# Designing a minibinder against a YopX family protein

The target was a YopX family protein from Megamonas funiformis.

Target sequence: MDKILFRAKEKKNNTWVYGSYIQKGDTHLILPKGQYRSKKIHLYTLGQYVTTDPYGHDVYEGDILNVDDEYLALVDFDNERRGFVLNSTTLNEPFEDSITEFYVGGNKYDNPELVEEIEKRE

Starting minibinder: QEISTTQTIELLPNGIVRLIFILRSPNTTRTYTVYFSDEANNPAFRARIAAAIQAHFEAEEANEEEEEEEEDDDDDDDELVLPPLEEEEEEEQ

Modelled complex:
């Protein structure tokens, strides 16, 4: 598979970089695909590739999906289930190919409004 | 002085490889952990990563010993730089 496994925001400019993840002590780096120089990253933005949506866009941990044009859900990792899950106000479900319609609508780092929509009060 | 390197490789779920390097010199020991796809897991790629890590380790030791100039540096010198890919073997001889 030729998918880029990790992404994170580069510390210098807060732009997304995609590549292999390297940890040296407290320093966290991504080596971009096809490049020679690694980039220091903000660890809290680091996310792993999960799947590709039906429209060909890659889904990463931290992405916010639009499901059936009905609700938003956060792609997250669940240590107890040892897998990726979709989190919404009402659901916490394993992320599996049986989810019918979805597409990437943003991510929690660039789109805090979408996070607020997910967390909207009852 | 001699630098010893230990490599440990593990296959993780979802096609991820975890490669752990432990580099030791008389003065220090450092651990580097690299995560990449199993599809990229070939000896040439691993050798490039190992070389970059060793060069980085050696550079850090040299800097530690020398510089007491002001701490006016910017913090972007922790980056790893890989040698060029092998698409074209460098002159191996």
């Amino acid at each position: 598979m030729d998918k880029i496994l990790f992404r994170a925001k580069e510390k210098k400019n807060n732009t997304w970089v995609y590549g292999s993840y390297i940890q040296k002590g407290d320093t966290h780096l991504i080596l971009p695909k096809g490049q020679y120089r690694s980039k220091k990253i903000h660890l809290y933005t680091l996310g792993q590739y999960v799947t590709t949506d039906p429209y060909g866009h890659d889904v990463y941990e931290g992405d916010i999906l639009n499901v059936d044009d009905e609700y938003l859900a956060l792609v997250d990792f669940d240590n107890e289930r040892r897998g990726f899950v979709l989190n919404s106000t009402t659901l916490n479900e394993p992320f599996e190919d049986s989810i019918t319609e979805f597409y990437v609508g943003g991510n929690k780092y660039d789109n805090p409004e979408l996070v607020e929509e997910i967390e909207k009060r009852e | 002085q001699e630098i010893s390197t230990t490599q440990t490789i593990e296959l993780l779920p979802n096609g991820i490889v975890r490669l752990i390097f432990i580099l030791r010199s008389p003065n220090t020991t450092r651990t580097y952990t690299v995560y990449f796809s199993d599809e990229a897991n070939n000896p040439a790629f691993r050798a490039r990563i190992a070389a970059a890590i060793q060069a980085h380790f050696e550079a850090e030791e040299a800097n530690e010993e020398e510089e007491e100039e002001e701490e006016d540096d910017d913090d972007d010198d922790d980056e790893l730089v890989l040698p060029p890919l092998e698409e074209e073997e460098e002159e191996e001889q």

All structures and effects described here come from computational prediction rather than measurement, and real binding may differ.

## Glu39Val and Phe45Gln

Together, Glu39Val and Phe45Gln were expected to reduce affinity relative to the starting design, which served as the reference. The binder's Glu39, in a loop, had only grazed target Met1 and Asp2, while Phe45, in the first helix, had brushed target Ser20. The mutant could not be placed reliably on the target. Such light contacts hardly explain the loss, although replacing an aromatic ring with a polar amide may have loosened the binder's own packing.

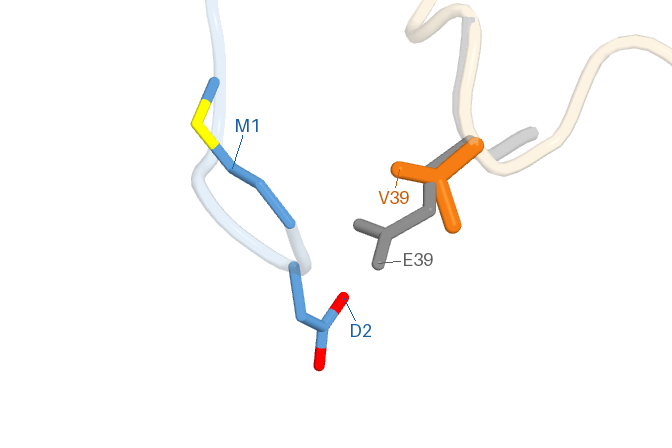
Glu39Val near target Met1 and Asp2, with the mutant laid onto the reference pose, the old side chain in gray, the new one in orange and target residues in blue. The close-ups each come from a single predicted structure, whose polar contacts are dashed; only those that persist from model to model count as bonds in the text.

## Leu80Pro

Leu80Pro was predicted to reduce affinity sharply. Leu80, in the binder's long C-terminal loop, had rested against target Ile22 and hydrogen-bonded through its backbone to target Ser38. With proline, no dependable pose emerged. Proline lacks an amide hydrogen and restricts the backbone, so it probably could not maintain that pairing.

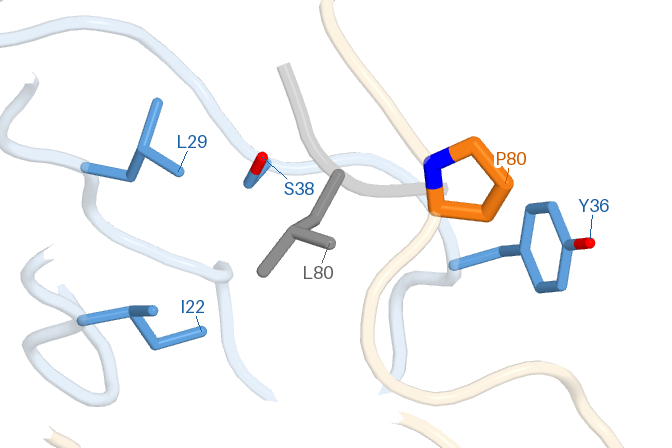
Leu80Pro with target Ile22, Leu29, Tyr36 and Ser38.

## Tyr35Met

A reduction in affinity was expected from Tyr35Met. Tyr35, on the binder's third strand, had packed against target Phe6 and Tyr21 and paired its backbone with Tyr21. The mutant's placement was uncertain. Methionine is hydrophobic but flexible, and may be a poor substitute for a flat ring among aromatic neighbors.

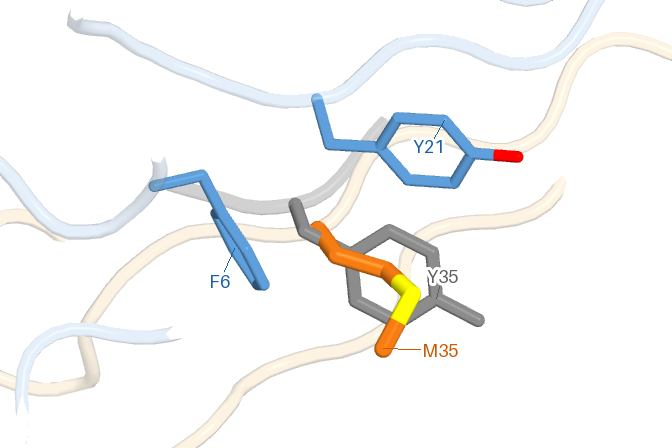
Tyr35Met beside target Phe6 and Tyr21.

## Phe45Leu and Pro83Leu

The combination of Phe45Leu and Pro83Leu was expected to reduce affinity greatly. The binder's Phe45 had lain at the edge of target Ser20, and Pro83, in the C-terminal loop, had just reached target Tyr36. No reliable complex was obtained. These marginal contacts do not account for the result. A smaller helix residue or a floppier loop might have contributed, but the two were not tested separately.

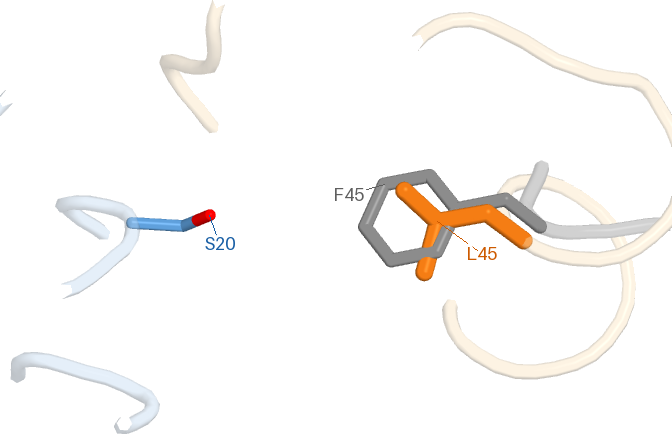
Phe45Leu near target Ser20.

## Asn14Gly and Glu39Ser

Predicted affinity was essentially unchanged by Asn14Gly with Glu39Ser, and neither was kept. The binder's loop residue Asn14 had skimmed target Gln48, whereas glycine made no consistent contact. Ser39 still grazed target Asp2, though no longer Met1. Both original side chains therefore seemed dispensable.

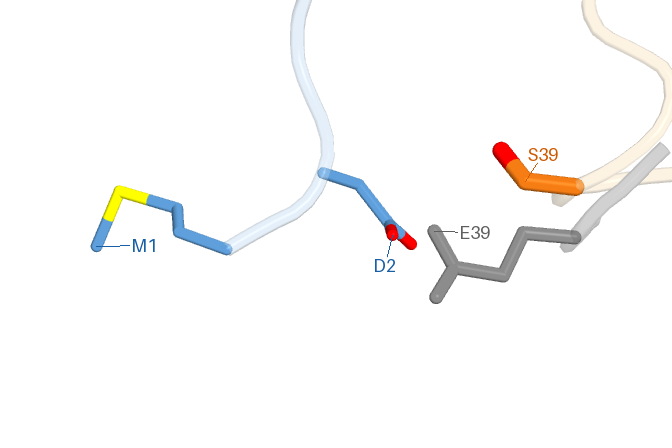
Glu39Ser near target Met1 and Asp2.

## Tyr35Ser and Glu39Arg

Tyr35Ser with Glu39Arg was expected to reduce affinity substantially. The mutant had no trustworthy pose, so the new contacts could not be read. Serine is far too small to cover target Phe6 and Tyr21 as tyrosine had. That is a plausible cause, although an effect of Arg39, in the binder loop near target Met1 and Asp2, could not be excluded.

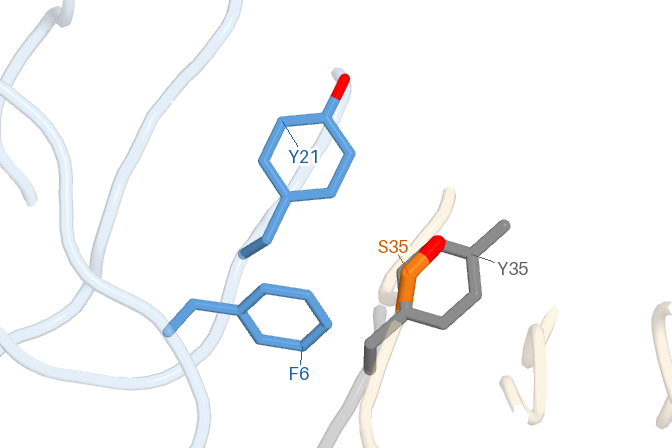
Tyr35Ser beside target Phe6 and Tyr21.

## Tyr35Leu and Phe36Glu

A large reduction in predicted affinity followed Tyr35Leu and Phe36Glu. Leucine removed the ring that had met target Phe6 and Tyr21. Next to it in the binder, glutamate put a charge where Phe36 had lightly touched target Leu5 and Ser20. Either change could have unsettled this region, and the binder again found no convincing position.

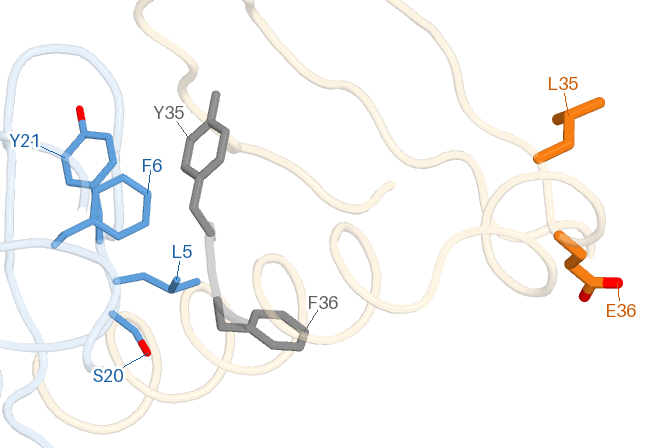
Tyr35Leu and Phe36Glu, laid onto the reference pose, with target Leu5, Phe6, Ser20 and Tyr21.

## Asn14Arg and Arg30Gln

Asn14Arg and Arg30Gln were expected to enhance affinity greatly, and this mutant became the reference. Where Asn14 had only brushed target Gln48, the longer arginine packed against target Phe84. Arginine's flat, charged end is well suited to aromatic surfaces.

On the binder's third strand, Arg30 had placed a positive charge close to target Lys24. Neutral glutamine touched that lysine lightly, without the like-charge pairing. The gain came despite the loss of a salt bridge between binder Asp78 and Lys24. New packing and relief of repulsion may both have helped, but their shares could not be separated.

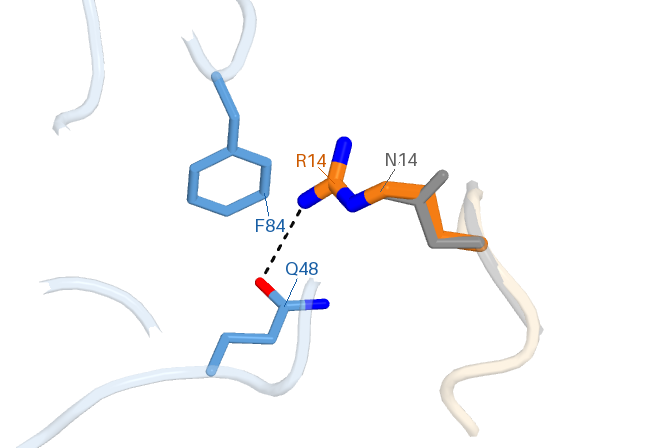
Asn14Arg with target Gln48 and Phe84.

## Leu82Trp

Leu82Trp was expected to reduce affinity. Like leucine, tryptophan at this position in the C-terminal loop packed against target Leu31 and Tyr36 and kept the backbone pairing with Tyr36. However, the adjacent binder residue, Val81, lost its contact with target Arg37. The bulkier ring may have nudged the loop out of its best fit.

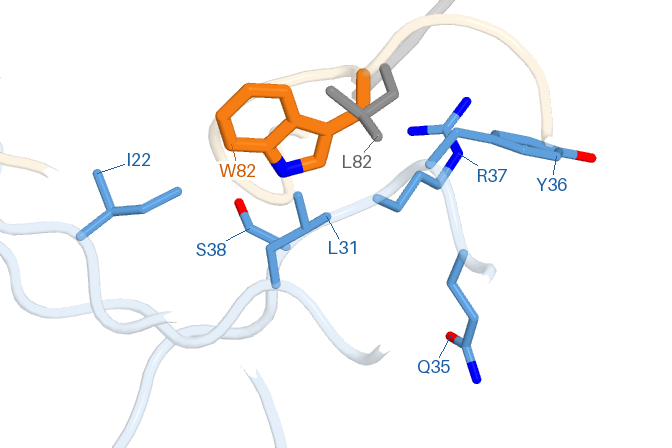
Leu82Trp with target Ile22, Leu31, Gln35, Tyr36, Arg37 and Ser38.

## Ile16Val and Ile49Leu

Enhanced affinity was predicted for Ile16Val with Ile49Leu, and both were carried forward in a new reference. On the binder's second strand, Ile16 had packed against target Leu5 and Gln48, while the smaller valine met Phe6 instead. In the first helix, Leu49 retained a faint contact with target Leu31 and also brushed Ile22.

Other contacts changed too. Binder Ser37 gained hydrogen bonds to target Ser20, binder Asp38 paired its backbone with target Ile4, and binder Glu39 no longer sat close to the like-charged target Asp2. The mutations may have let this loop settle more snugly, though neither could be credited alone.

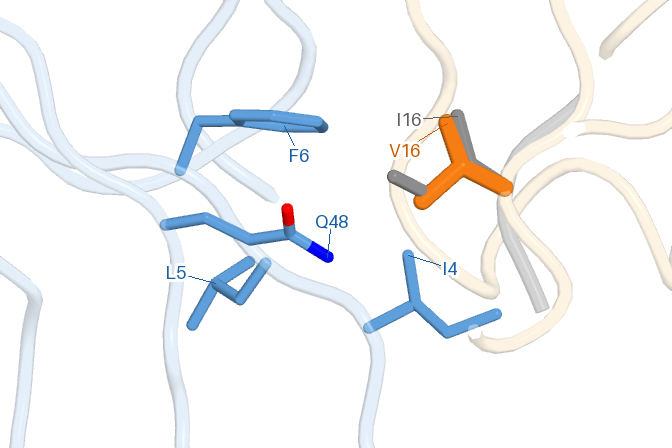
Ile16Val with target Ile4, Leu5, Phe6 and Gln48.

## Gly15Pro and Val16Ile

Introducing Gly15Pro and Val16Ile was expected to reduce affinity markedly. The binder's Gly15 had grazed target Ile4, but proline made no lasting contact, and the restored Ile16 packed against Gln48 rather than Phe6. The whole pose shifted. Binder Thr31 gained a backbone hydrogen bond to target Gly25, while Arg14 left target Phe84 and Ser37 lost its bonds to target Ser20. A rigid proline at the start of the second strand may have distorted the backbone, although the extra bulk at position 16 could also have mattered.

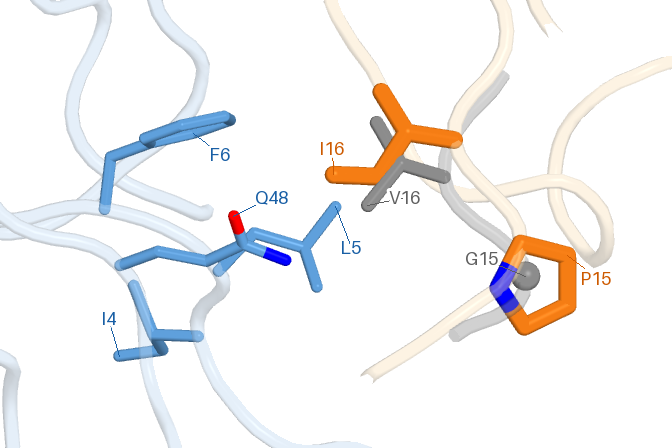
Val16Ile and Gly15Pro with target Ile4, Leu5, Phe6 and Gln48.

## Tyr35Ile

With Tyr35Ile, a steep reduction in affinity was expected. The tyrosine's packing on target Phe6 and Tyr21 gave way to a complex that could not be modelled with confidence. Isoleucine is hydrophobic and generally suits strands, so those properties alone appeared insufficient here.

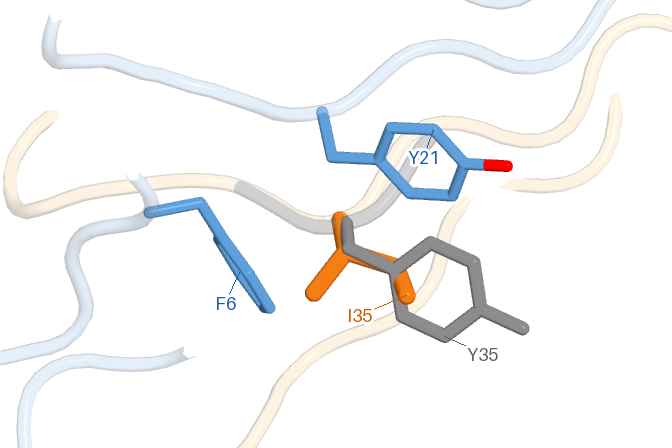
Tyr35Ile beside target Phe6 and Tyr21.

## Tyr35Val

Tyr35Val was also expected to reduce affinity severely. Valine still touched target Phe6 and Tyr21 and preserved the backbone pairing with Tyr21. Yet binder Val16 lost its packing on Phe6, and binder Ser37 lost its hydrogen bonds to target Ser20. Taken with the other substitutions at position 35, this suggested that the broad tyrosine ring both filled its own site and helped to seat neighboring parts of the binder.

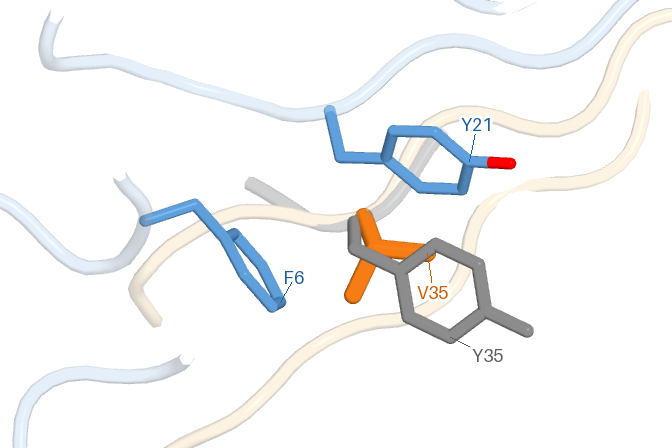
Tyr35Val beside target Phe6 and Tyr21.

## Glu60Lys

Glu60Lys was expected to leave affinity about the same, and the reference was retained. Glu60, in the binder's first helix, had formed a salt bridge with target Lys24, and lysine replaced it with a nearby like charge. Perhaps water screened these charges, or the flexible side chains could adjust. The result also cautioned against attributing the earlier gain simply to removing Arg30's charge near the same lysine.

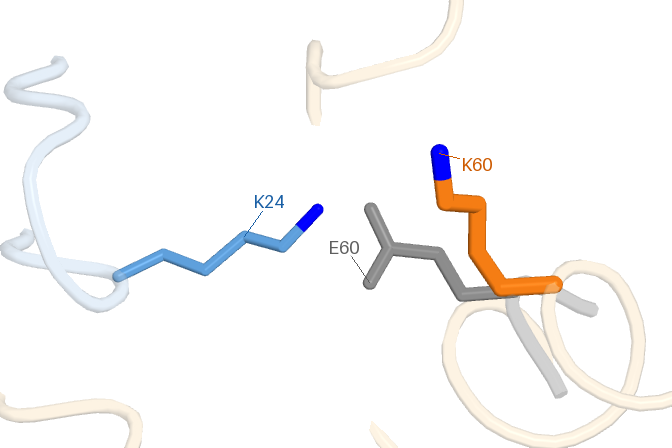
Glu60Lys near target Lys24.

## Ala40Asp

Ala40Asp was expected to enhance affinity, and the mutant became the reference. Alanine at this binder loop position had made no persistent contact with the target, whereas aspartate formed a hydrogen bond with target Ser20. A short carboxylate is a good acceptor for a serine hydroxyl, and it probably reinforced the site already engaged by binder Ser37.

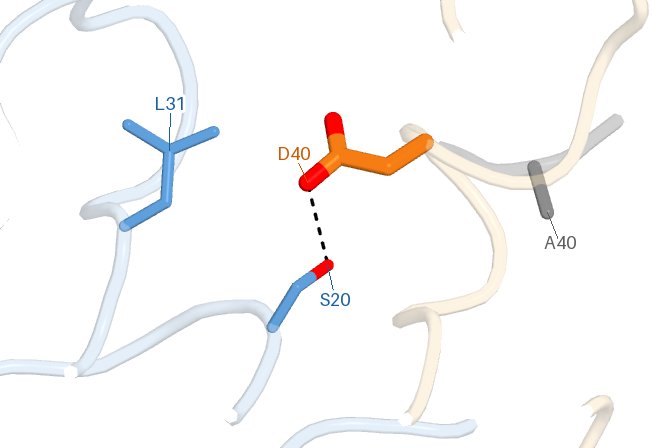
Ala40Asp with target Ser20 and Leu31.

## Glu60Ser

Little change in affinity was predicted for Glu60Ser, which was not adopted. The binder's salt bridge to target Lys24 was reduced to a glancing contact. Since glutamate, lysine and serine performed similarly, that bridge seemed to contribute little.

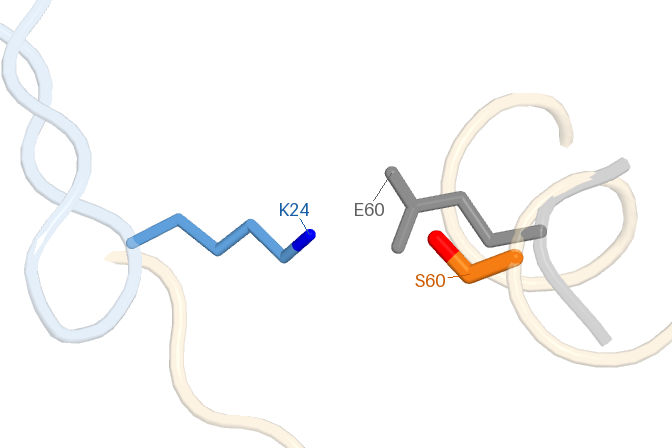
Glu60Ser near target Lys24.

## Phe36Leu

Phe36Leu was expected to have no appreciable effect on affinity, so the reference stood. Both side chains at this binder loop position only skirted target Ile4, Phe6 and Ser20. Elsewhere, binder Gln30 lost its packing against target Lys24, with no evident cost. Unlike its neighbor at position 35, this residue apparently did not need an aromatic ring.

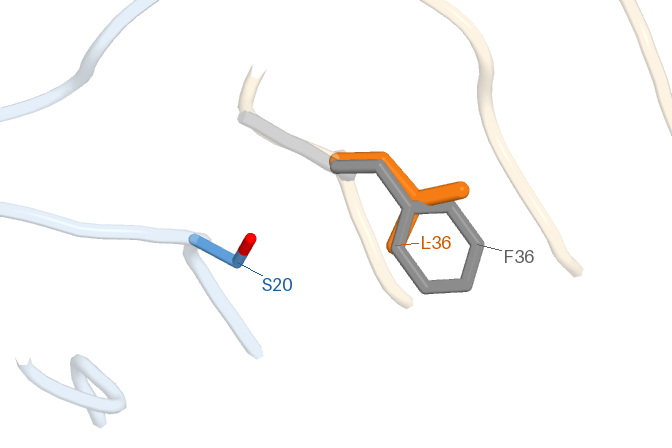
Phe36Leu near target Ser20.

## The best design

The best design was the reference established by Ala40Asp, which also carried Asn14Arg, Ile16Val, Arg30Gln and Ile49Leu. Its predicted affinity was far greater than that of the starting design, and its interface was modelled with confidence.

Final sequence: QEISTTQTIELLPRGVVRLIFILRSPNTTQTYTVYFSDEDNNPAFRARLAAAIQAHFEAEEANEEEEEEEEDDDDDDDELVLPPLEEEEEEEQ

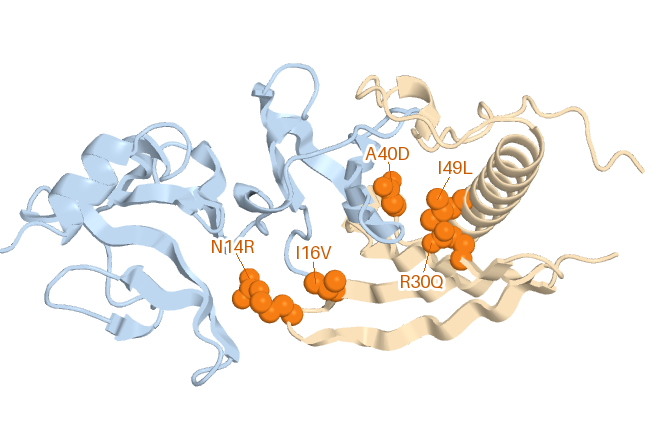
The final complex, with the target in pale blue, the binder in pale orange and side chains that differ from the start as orange spheres.

## What the target wants from a binder

The predictions favored a binder strand paired with the target's backbone, through Thr33 to target Gln23 and Tyr35 to target Tyr21. Tyrosine was preferred at position 35, against target Phe6 and Tyr21, although other aromatic residues were not tried.

Around this strand, the best design used a long side chain, Arg14, to reach target Phe84 and hydrogen-bond to the backbone of target Val50. It had a small hydrophobic residue, Val16, against target Phe6, and neutral Gln30 beside target Lys24. These arrived in paired mutations, so their individual value remained uncertain. Short polar side chains, Ser37 and Asp40, suited target Ser20, with direct support for Asp40.

In the C-terminal loop, the predictions favored leucine at position 80, paired through its backbone with target Ser38, and at position 82, against target Leu31 and Tyr36. Acidic binder residues formed salt bridges with target Lys12 and Lys40, but these went untested. Position 60 tolerated either charge or none, and position 36 accepted leucine.

The predictions argued against non-aromatic residues at 35, proline at 80 and tryptophan at 82. Proline at 15, glutamate at 36 and replacements of Phe45 or Pro83 also warrant caution, though each lowered predicted affinity only in the company of another mutation.